The starting design is a nanobody that sits against a mostly helical face of its target, a Dabb family protein from a Chloroflexia bacterium.

Target sequence: MVIHTVFFRYRSTATPDQIDEVQSAIAGLVERVPGVGRFQAGGNVSPEAGSHGHGYDWGFVMTFPDLAARDAYIAHPDYSAAAALVEPVVEAAMVFDIGA

Starting nanobody: QVQLVESGGGLVQAGGSLRLSCAASGYTSNIIVLGWFRQAPGKEREGVAAMSIEYGTKLYADSVKGRFTISRDKGKNTVYLQMDSLKPEDTATYYCAALVGGPGGLYKLQWGQGTQVTVSS

The predicted pose of the binder on its target:
Amino acid sequence: MVIHTVFFRYRSTATPDQIDEVQSAIAGLVERVPGVGRFQAGGNVSPEAGSHGHGYDWGFVMTFPDLAARDAYIAHPDYSAAAALVEPVVEAAMVFDIGA
Amino acid sequence: QVQLVESGGGLVQAGGSLRLSCAASGYTSNIIVLGWFRQAPGKEREGVAAMSIEYGTKLYADSVKGRFTISRDKGKNTVYLQMDSLKPEDTATYYCAALVGGPGGLYKLQWGQGTQVTVSS
């Protein structure tokens, strides 16, 4: 099992509407792309966010049965469409895939 | 920056075949996915086929499965779309697209200029 963990740091120019569109696009991938297991997303609620969060405001977790399923998700055209919406709104993304 | 150049479009009768090519040049080492989208007049651009560069995973839209085949020349950064058993519904502008790694850990989607495919009945 692969636990695909992603954090976003939004650009200072990002509007609430743009952020909503990005978050909706990510959630929509779960519905449209086969092989996504569990999905959970939310804001950074850590009390340490100011000192240890490094500006990452929002994140999500997706599970895949294996690396092949995770690669198929990245290669899916709907992923590419979502990436195009993300790029102008998000300044940086951290990706950390946990093997379980 | 990656540059994408499509070729191979044209007019073909229903039931016929075409082979599209997309040559990628420039900083191609950061390409993660190469693929094809299409757009008919008055419709949204839709994904047709895609290929992961590192692992070779191939994906197809349901409407083209069994009729279209994506492939690539290893070492040339050229991707092909073999389109068989063409239907009038396949008429569209076909765009090559690259998903490219960029700054900040983000991916950018880059487009070619498009090539017209017209399938006559």

Numbering runs sequentially along each chain and follows no antibody scheme. The binder's CDR2 gathers around target D71, with S52 and T57 hydrogen-bonding to it and Y55 resting against it. Binder V33, F37, A50 and L59 cover the target stretch from A72 to P77. In CDR3, L99 and Y107 meet target Y79, L109 lies on target S80 and A84, and G104 and L106 reach the target strand around A92.

All structures and outcomes here are computed rather than measured, with each replacement's effect inferred from how a predicted interface is rated. Every step starts from the parent, the best design so far, and is compared with it.

Does G105I improve, impair or maintain predicted binding?

Prediction: Likely impairs it, by a wide margin. Binder G105, in CDR3, only grazes target A93, yet with isoleucine there the nanobody has no reliable placement. The loop may need glycine's small size or its unusual backbone freedom.

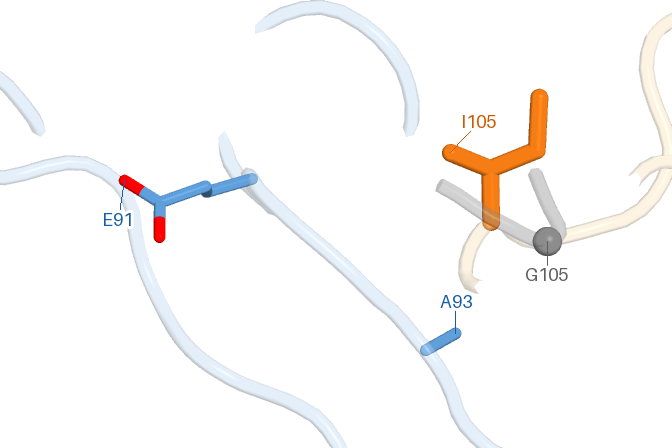
G105I near target E91 and A93, with the old side chain in gray, the new one in orange and target residues in blue. Each close-up shows one of several predicted models, with close polar atoms joined by dashes; a bond that most other predictions lack is treated as absent in the text.

What is your best estimate: does L109N strengthen, weaken or preserve modelled binding?

Prediction: Strengthens it, by this estimate. The binder's leucine lies against S80 and A84 on a target helix. Asparagine gives up A84 but stays against S80, hydrogen-bonding to both its side chain and its backbone. An amide plausibly suits this polar spot better than a hydrocarbon does. L109N is carried forward.

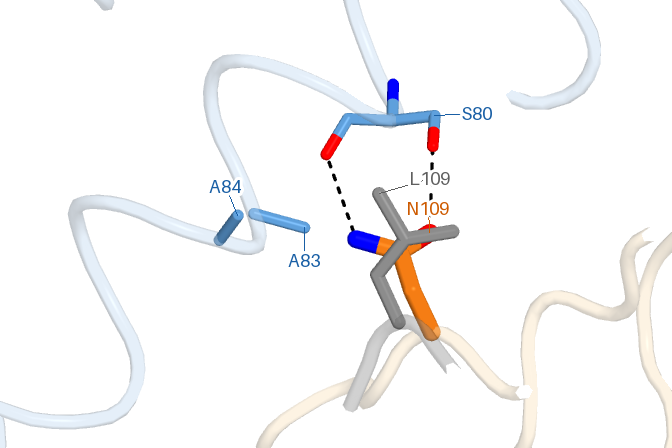
L109N beside target S80, A83 and A84.

Where does G105Y stand relative to the parent?

Prediction: Far behind. Glycine's light touch on target A93 gives way to a complex that cannot be modelled with confidence. An aromatic ring fares as poorly as branched isoleucine, suggesting that the trouble goes beyond one side-chain shape.

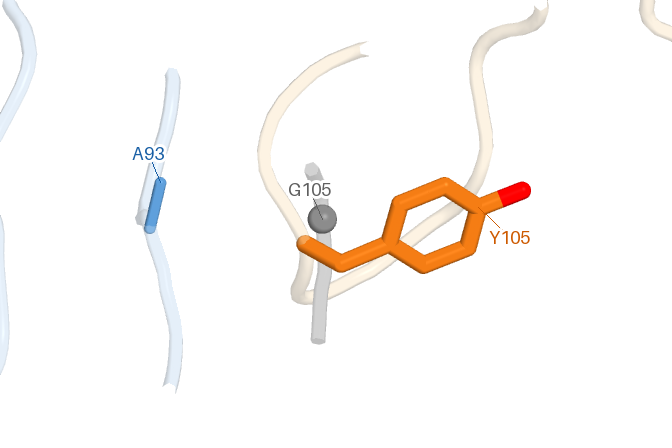
G105Y beside target A93.

Is Y55E better than the parent, worse, or the same?

Prediction: Worse. Binder Y55 rests against target D71. Glutamate keeps that contact but brings negative charges together, and the hydrogen bonds from binder S52 and T57 to D71 disappear. Repulsion may contribute, as may the loss of the ring.

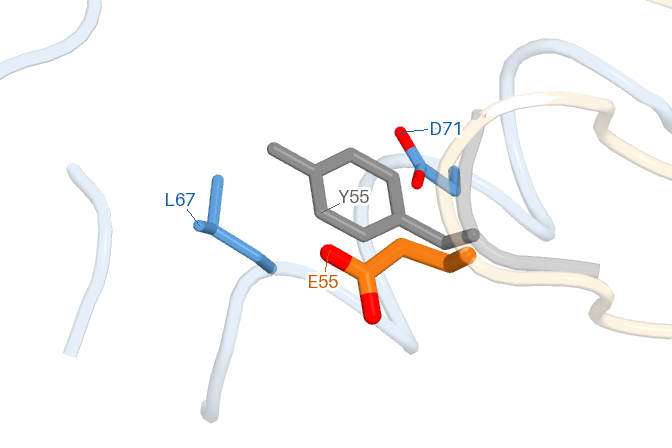
Y55E with target L67 and D71.

Could you say whether N109F is a favourable change?

Prediction: No, strongly unfavourable. Phenylalanine cannot supply the side-chain hydrogen bonds that binder N109 makes to target S80, and no dependable arrangement emerges. Since leucine sits here without those bonds, the ring's bulk is probably part of the problem.

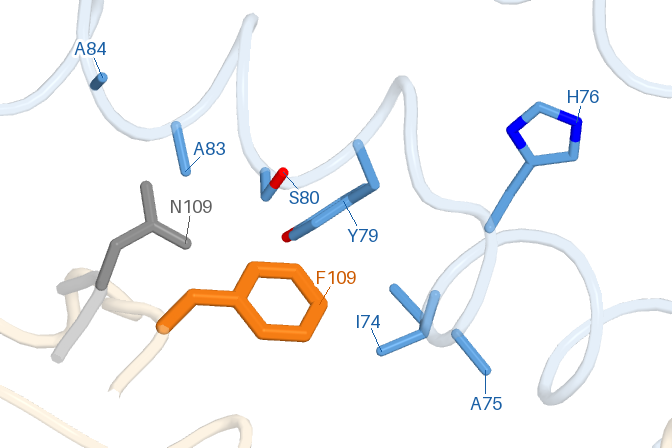
N109F among target residues including Y79, S80, A83 and A84.

Which way does predicted affinity move with Y107R?

Prediction: Nowhere much; it stays about level. Binder Y107 lies against target I74 and Y79. Arginine loses I74, keeps Y79 and hydrogen-bonds to it, but also brings a positive charge close to target R70. The gains and costs may cancel, and the parent keeps its tyrosine.

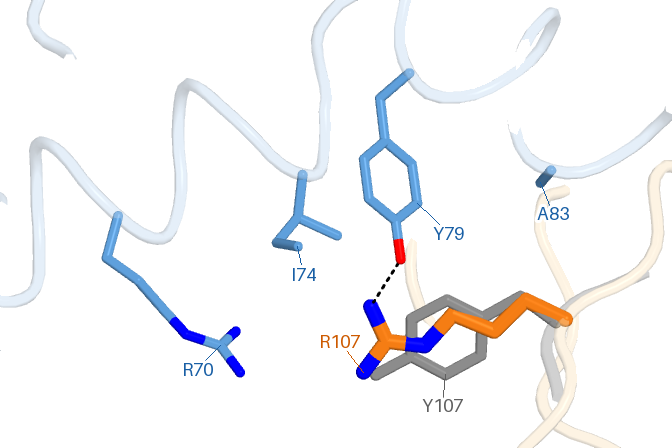
Y107R with target R70, I74, Y79 and A83.

Would you expect Y55K to improve, impair or maintain binding?

Prediction: Likely impairs it. Lysine touches target D71, as the tyrosine does, but no salt bridge appears, and binder S52 and T57 again lose their hydrogen bonds to D71. With either charge producing the same loss, a reasonable inference is that the ring helps hold CDR2 in position.

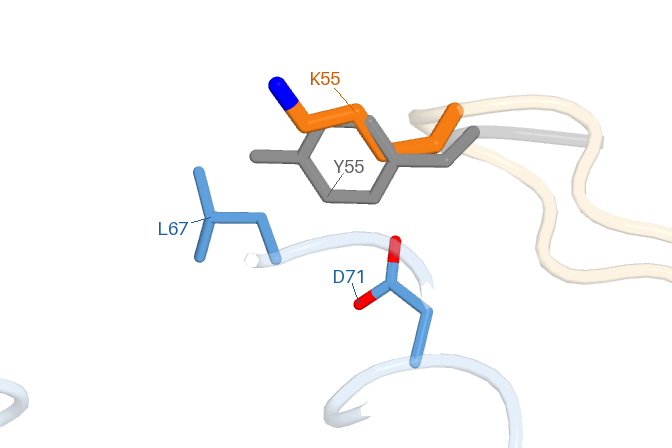
Y55K with target L67 and D71.

Does E54S+L59F strengthen, weaken or preserve computed binding?

Prediction: Strengthens it, by this estimate. Binder E54 has no lasting contact with the target, whereas serine hydrogen-bonds to target D71 and removes a negative charge from the loop facing it. At binder position 59, leucine's contacts with target A72, A75 and H76 become phenylalanine's with H76 and P77, whose rings are natural partners for an aromatic side chain.

Binder S52 and T57 lose their hydrogen bonds to D71, though S52 now nestles against it, so a design can advance without those particular bonds. Neither replacement can be credited alone, and both are carried forward.

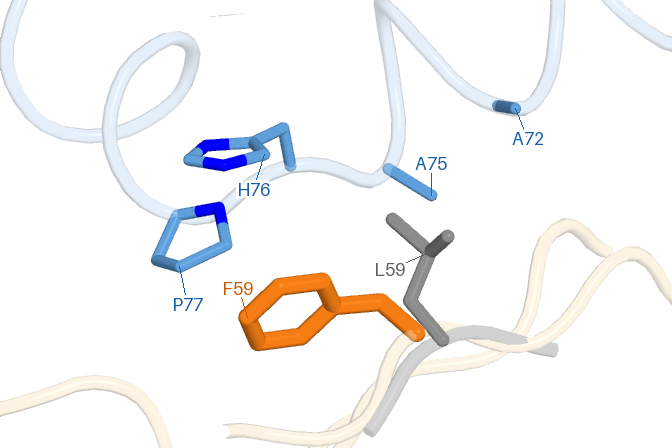
L59F with target A72, A75, H76 and P77.

Where would you place F59N+G104L relative to the parent?

Prediction: Far behind. In the parent, binder F59 covers target H76 and P77, while binder G104 makes a backbone-to-backbone hydrogen bond with target A93. The variant has no trustworthy pose. Losing the ring, crowding CDR3 or both could be responsible.

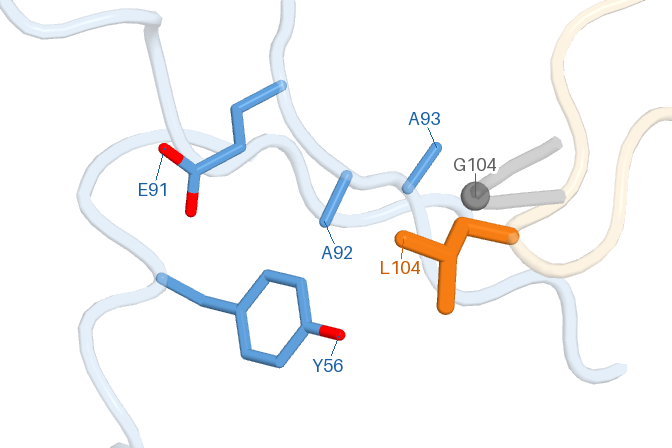
G104L with target Y56, E91, A92 and A93.

Is V33W+S52Y better, worse or the same compared with the parent?

Prediction: Much worse. Binder V33 fits against target I74 and A75, and binder S52 against target D71. With large aromatics at both positions, the nanobody's placement becomes uncertain. There is probably too little room against this helix, although the step cannot tell us which replacement matters more.

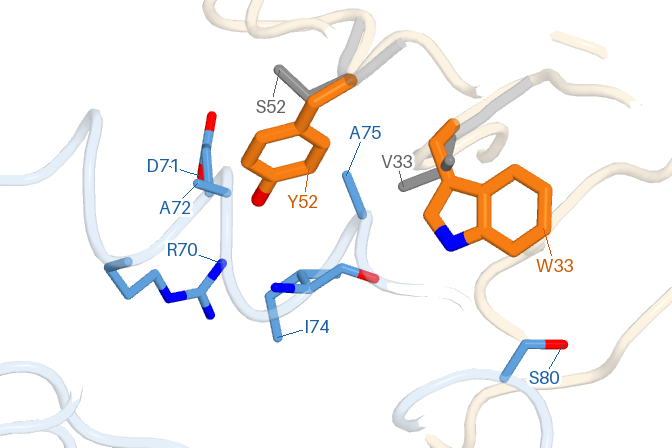
V33W+S52Y laid onto the parent's pose, near target residues including D71, I74 and A75.

Would you call G104D a favourable change?

Prediction: Yes, favourable. Aspartate keeps glycine's backbone hydrogen bond with target A93, and the new contacts all arise elsewhere. Binder S52 regains its hydrogen bond to target D71, binder Y55 adds a backbone hydrogen bond to D71, and binder Y107 hydrogen-bonds to target R70. The nanobody may settle a little differently, but the contacts do not show how aspartate brings that about. G104D is carried forward.

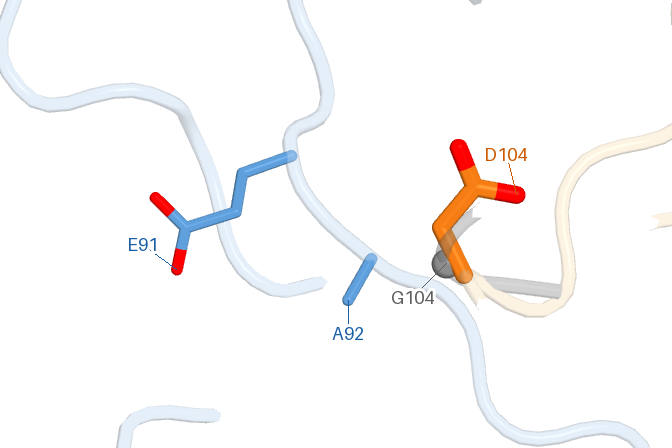
G104D beside target E91 and A92.

In which direction does Y107M move the modelled affinity?

Prediction: It stays roughly put. Methionine retains the contact with target Y79 while giving up tyrosine's contact with target I74 and its hydrogen bond to R70. Tyrosine, arginine and methionine all reach Y79, which suggests that covering it is this position's main job. The parent is unchanged.

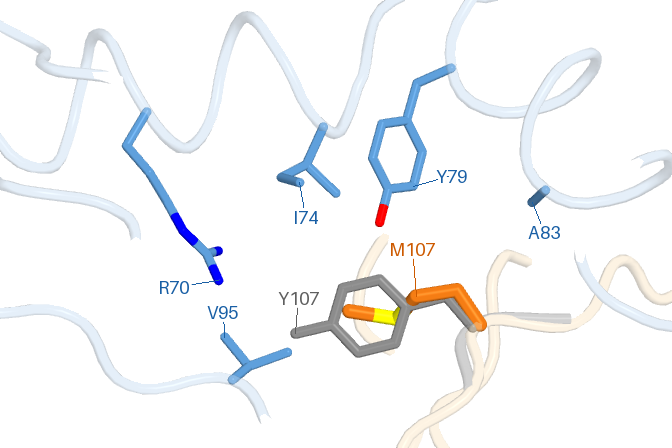
Y107M with target R70, I74, Y79, A83 and V95.

Does G105Q improve, impair or maintain predicted binding?

Prediction: Likely impairs it, severely. Binder G105 brushes target A93 and V95. Glutamine brushes only A93, and binder L106 gains a contact with that same residue. These small shifts do not explain so large a drop. Taken with isoleucine and tyrosine, the result points to a loop shape that depends on glycine.

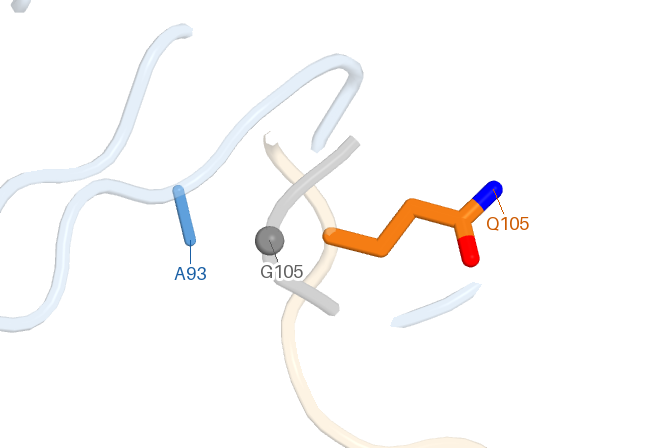
G105Q beside target A93.

By your estimate, does S54Y+D104S strengthen, weaken or preserve modelled binding?

Prediction: Weakens it, by this estimate. Binder S54 hydrogen-bonds to target D71, whereas tyrosine hardly reaches it, and binder Y55's backbone bond to D71 also goes. Serine at binder position 104 keeps the backbone bond with target A93. The visible losses lie in CDR2, but G104D also alters contacts there, so either replacement could be the cause.

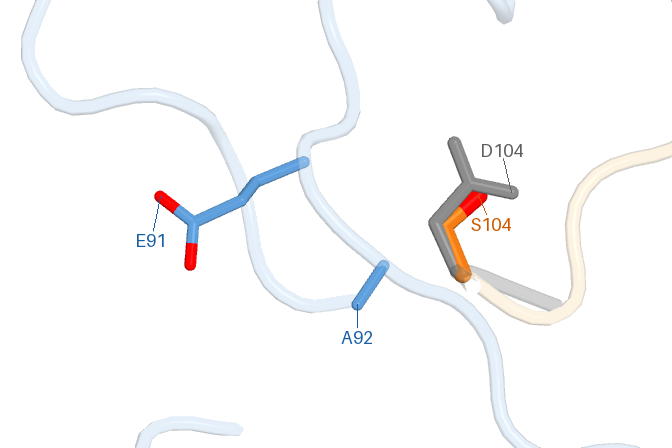
D104S beside target E91 and A92.

Where does S52R stand against the parent?

Prediction: A long way behind. Binder S52 sits snugly against target D71 and hydrogen-bonds to it. Arginine offers a complementary charge, yet yields no convincing docked arrangement. The likely reason is that a long side chain cannot fit where serine does.

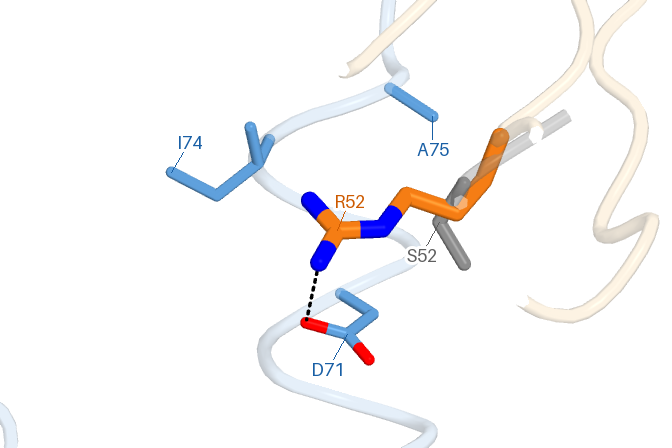
S52R with target D71, I74 and A75.

Is F59S better than the parent, worse, or the same?

Prediction: Worse. The binder's phenylalanine lies against target H76 and P77, while serine only skims A75, H76 and P77. A new contact between binder F37 and target S80 apparently does not compensate. This single replacement supports the idea that position 59 needs enough nonpolar bulk to cover the patch.

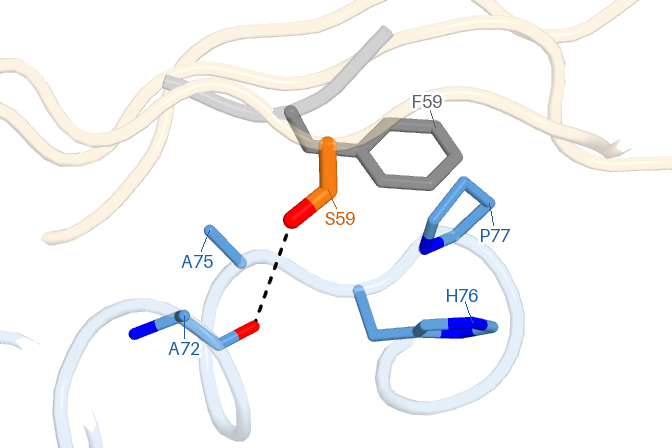
F59S with target A72, A75, H76 and P77.

Could you say whether L99D is a favourable change?

Prediction: No, strongly unfavourable. Binder L99 presses against target Y79, and aspartate trades that contact for a hydrogen bond to target S80. Binder T57 regains its bond to target D71, but S52's close packing there, Y55's backbone bond to D71 and Y107's bond to target R70 are all lost. Putting a charge into a nonpolar contact probably costs more than the new hydrogen bonds return.

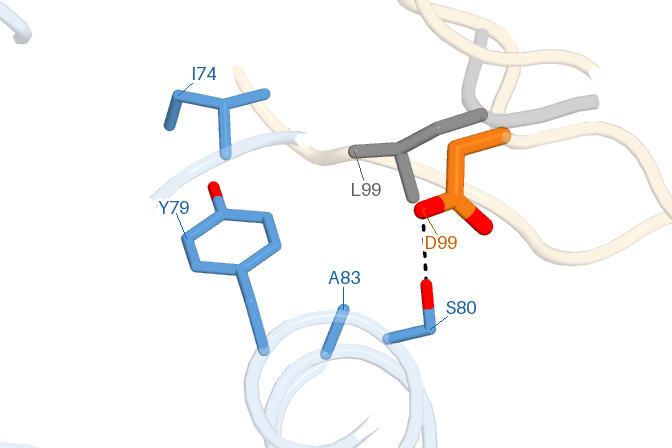
L99D with target I74, Y79, S80 and A83.

The best design overall is E54S+L59F+G104D+L109N. It is predicted to bind far better than the starting nanobody, and its interface is modelled with confidence.

Final nanobody: QVQLVESGGGLVQAGGSLRLSCAASGYTSNIIVLGWFRQAPGKEREGVAAMSISYGTKFYADSVKGRFTISRDKGKNTVYLQMDSLKPEDTATYYCAALVGGPDGLYKNQWGQGTQVTVSS

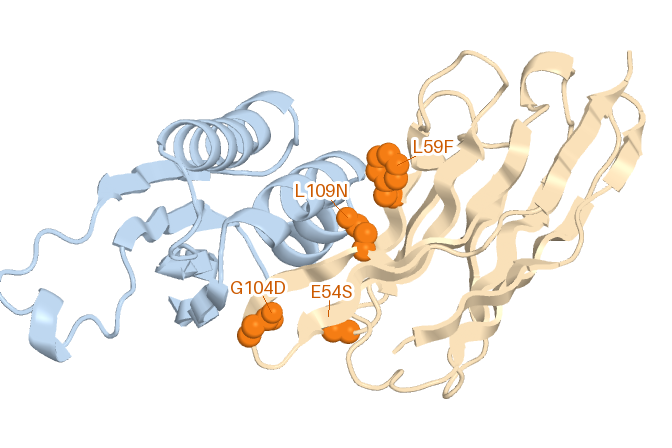
The whole final complex, with the target in pale blue, the binder in pale orange and the side chains that differ from the start as orange spheres.

What, then, does this target want from a binder? Around target D71, the predictions favour small hydrogen-bonding side chains, serine at binder positions 52 and 54, although the evidence for 54 comes only from paired replacements. Beside them they favour tyrosine at 55, which in the final design lies against target L67, A68 and D71. Target I74 through P77 suits nonpolar cover from binder V33, F37 and F59. Target Y79 suits leucine at binder position 99, with more latitude at 107, where tyrosine, arginine and methionine perform similarly.

At target S80, the predictions favour asparagine at binder position 109 over leucine or phenylalanine. Along the target strand, they favour aspartate at binder position 104, with its backbone bonded to target A93, followed by glycine at 105. They argue against replacing that glycine, adding large side chains at 52 or 109, putting a charge at 55 or aspartate at 99, and shrinking 59 to a small polar residue.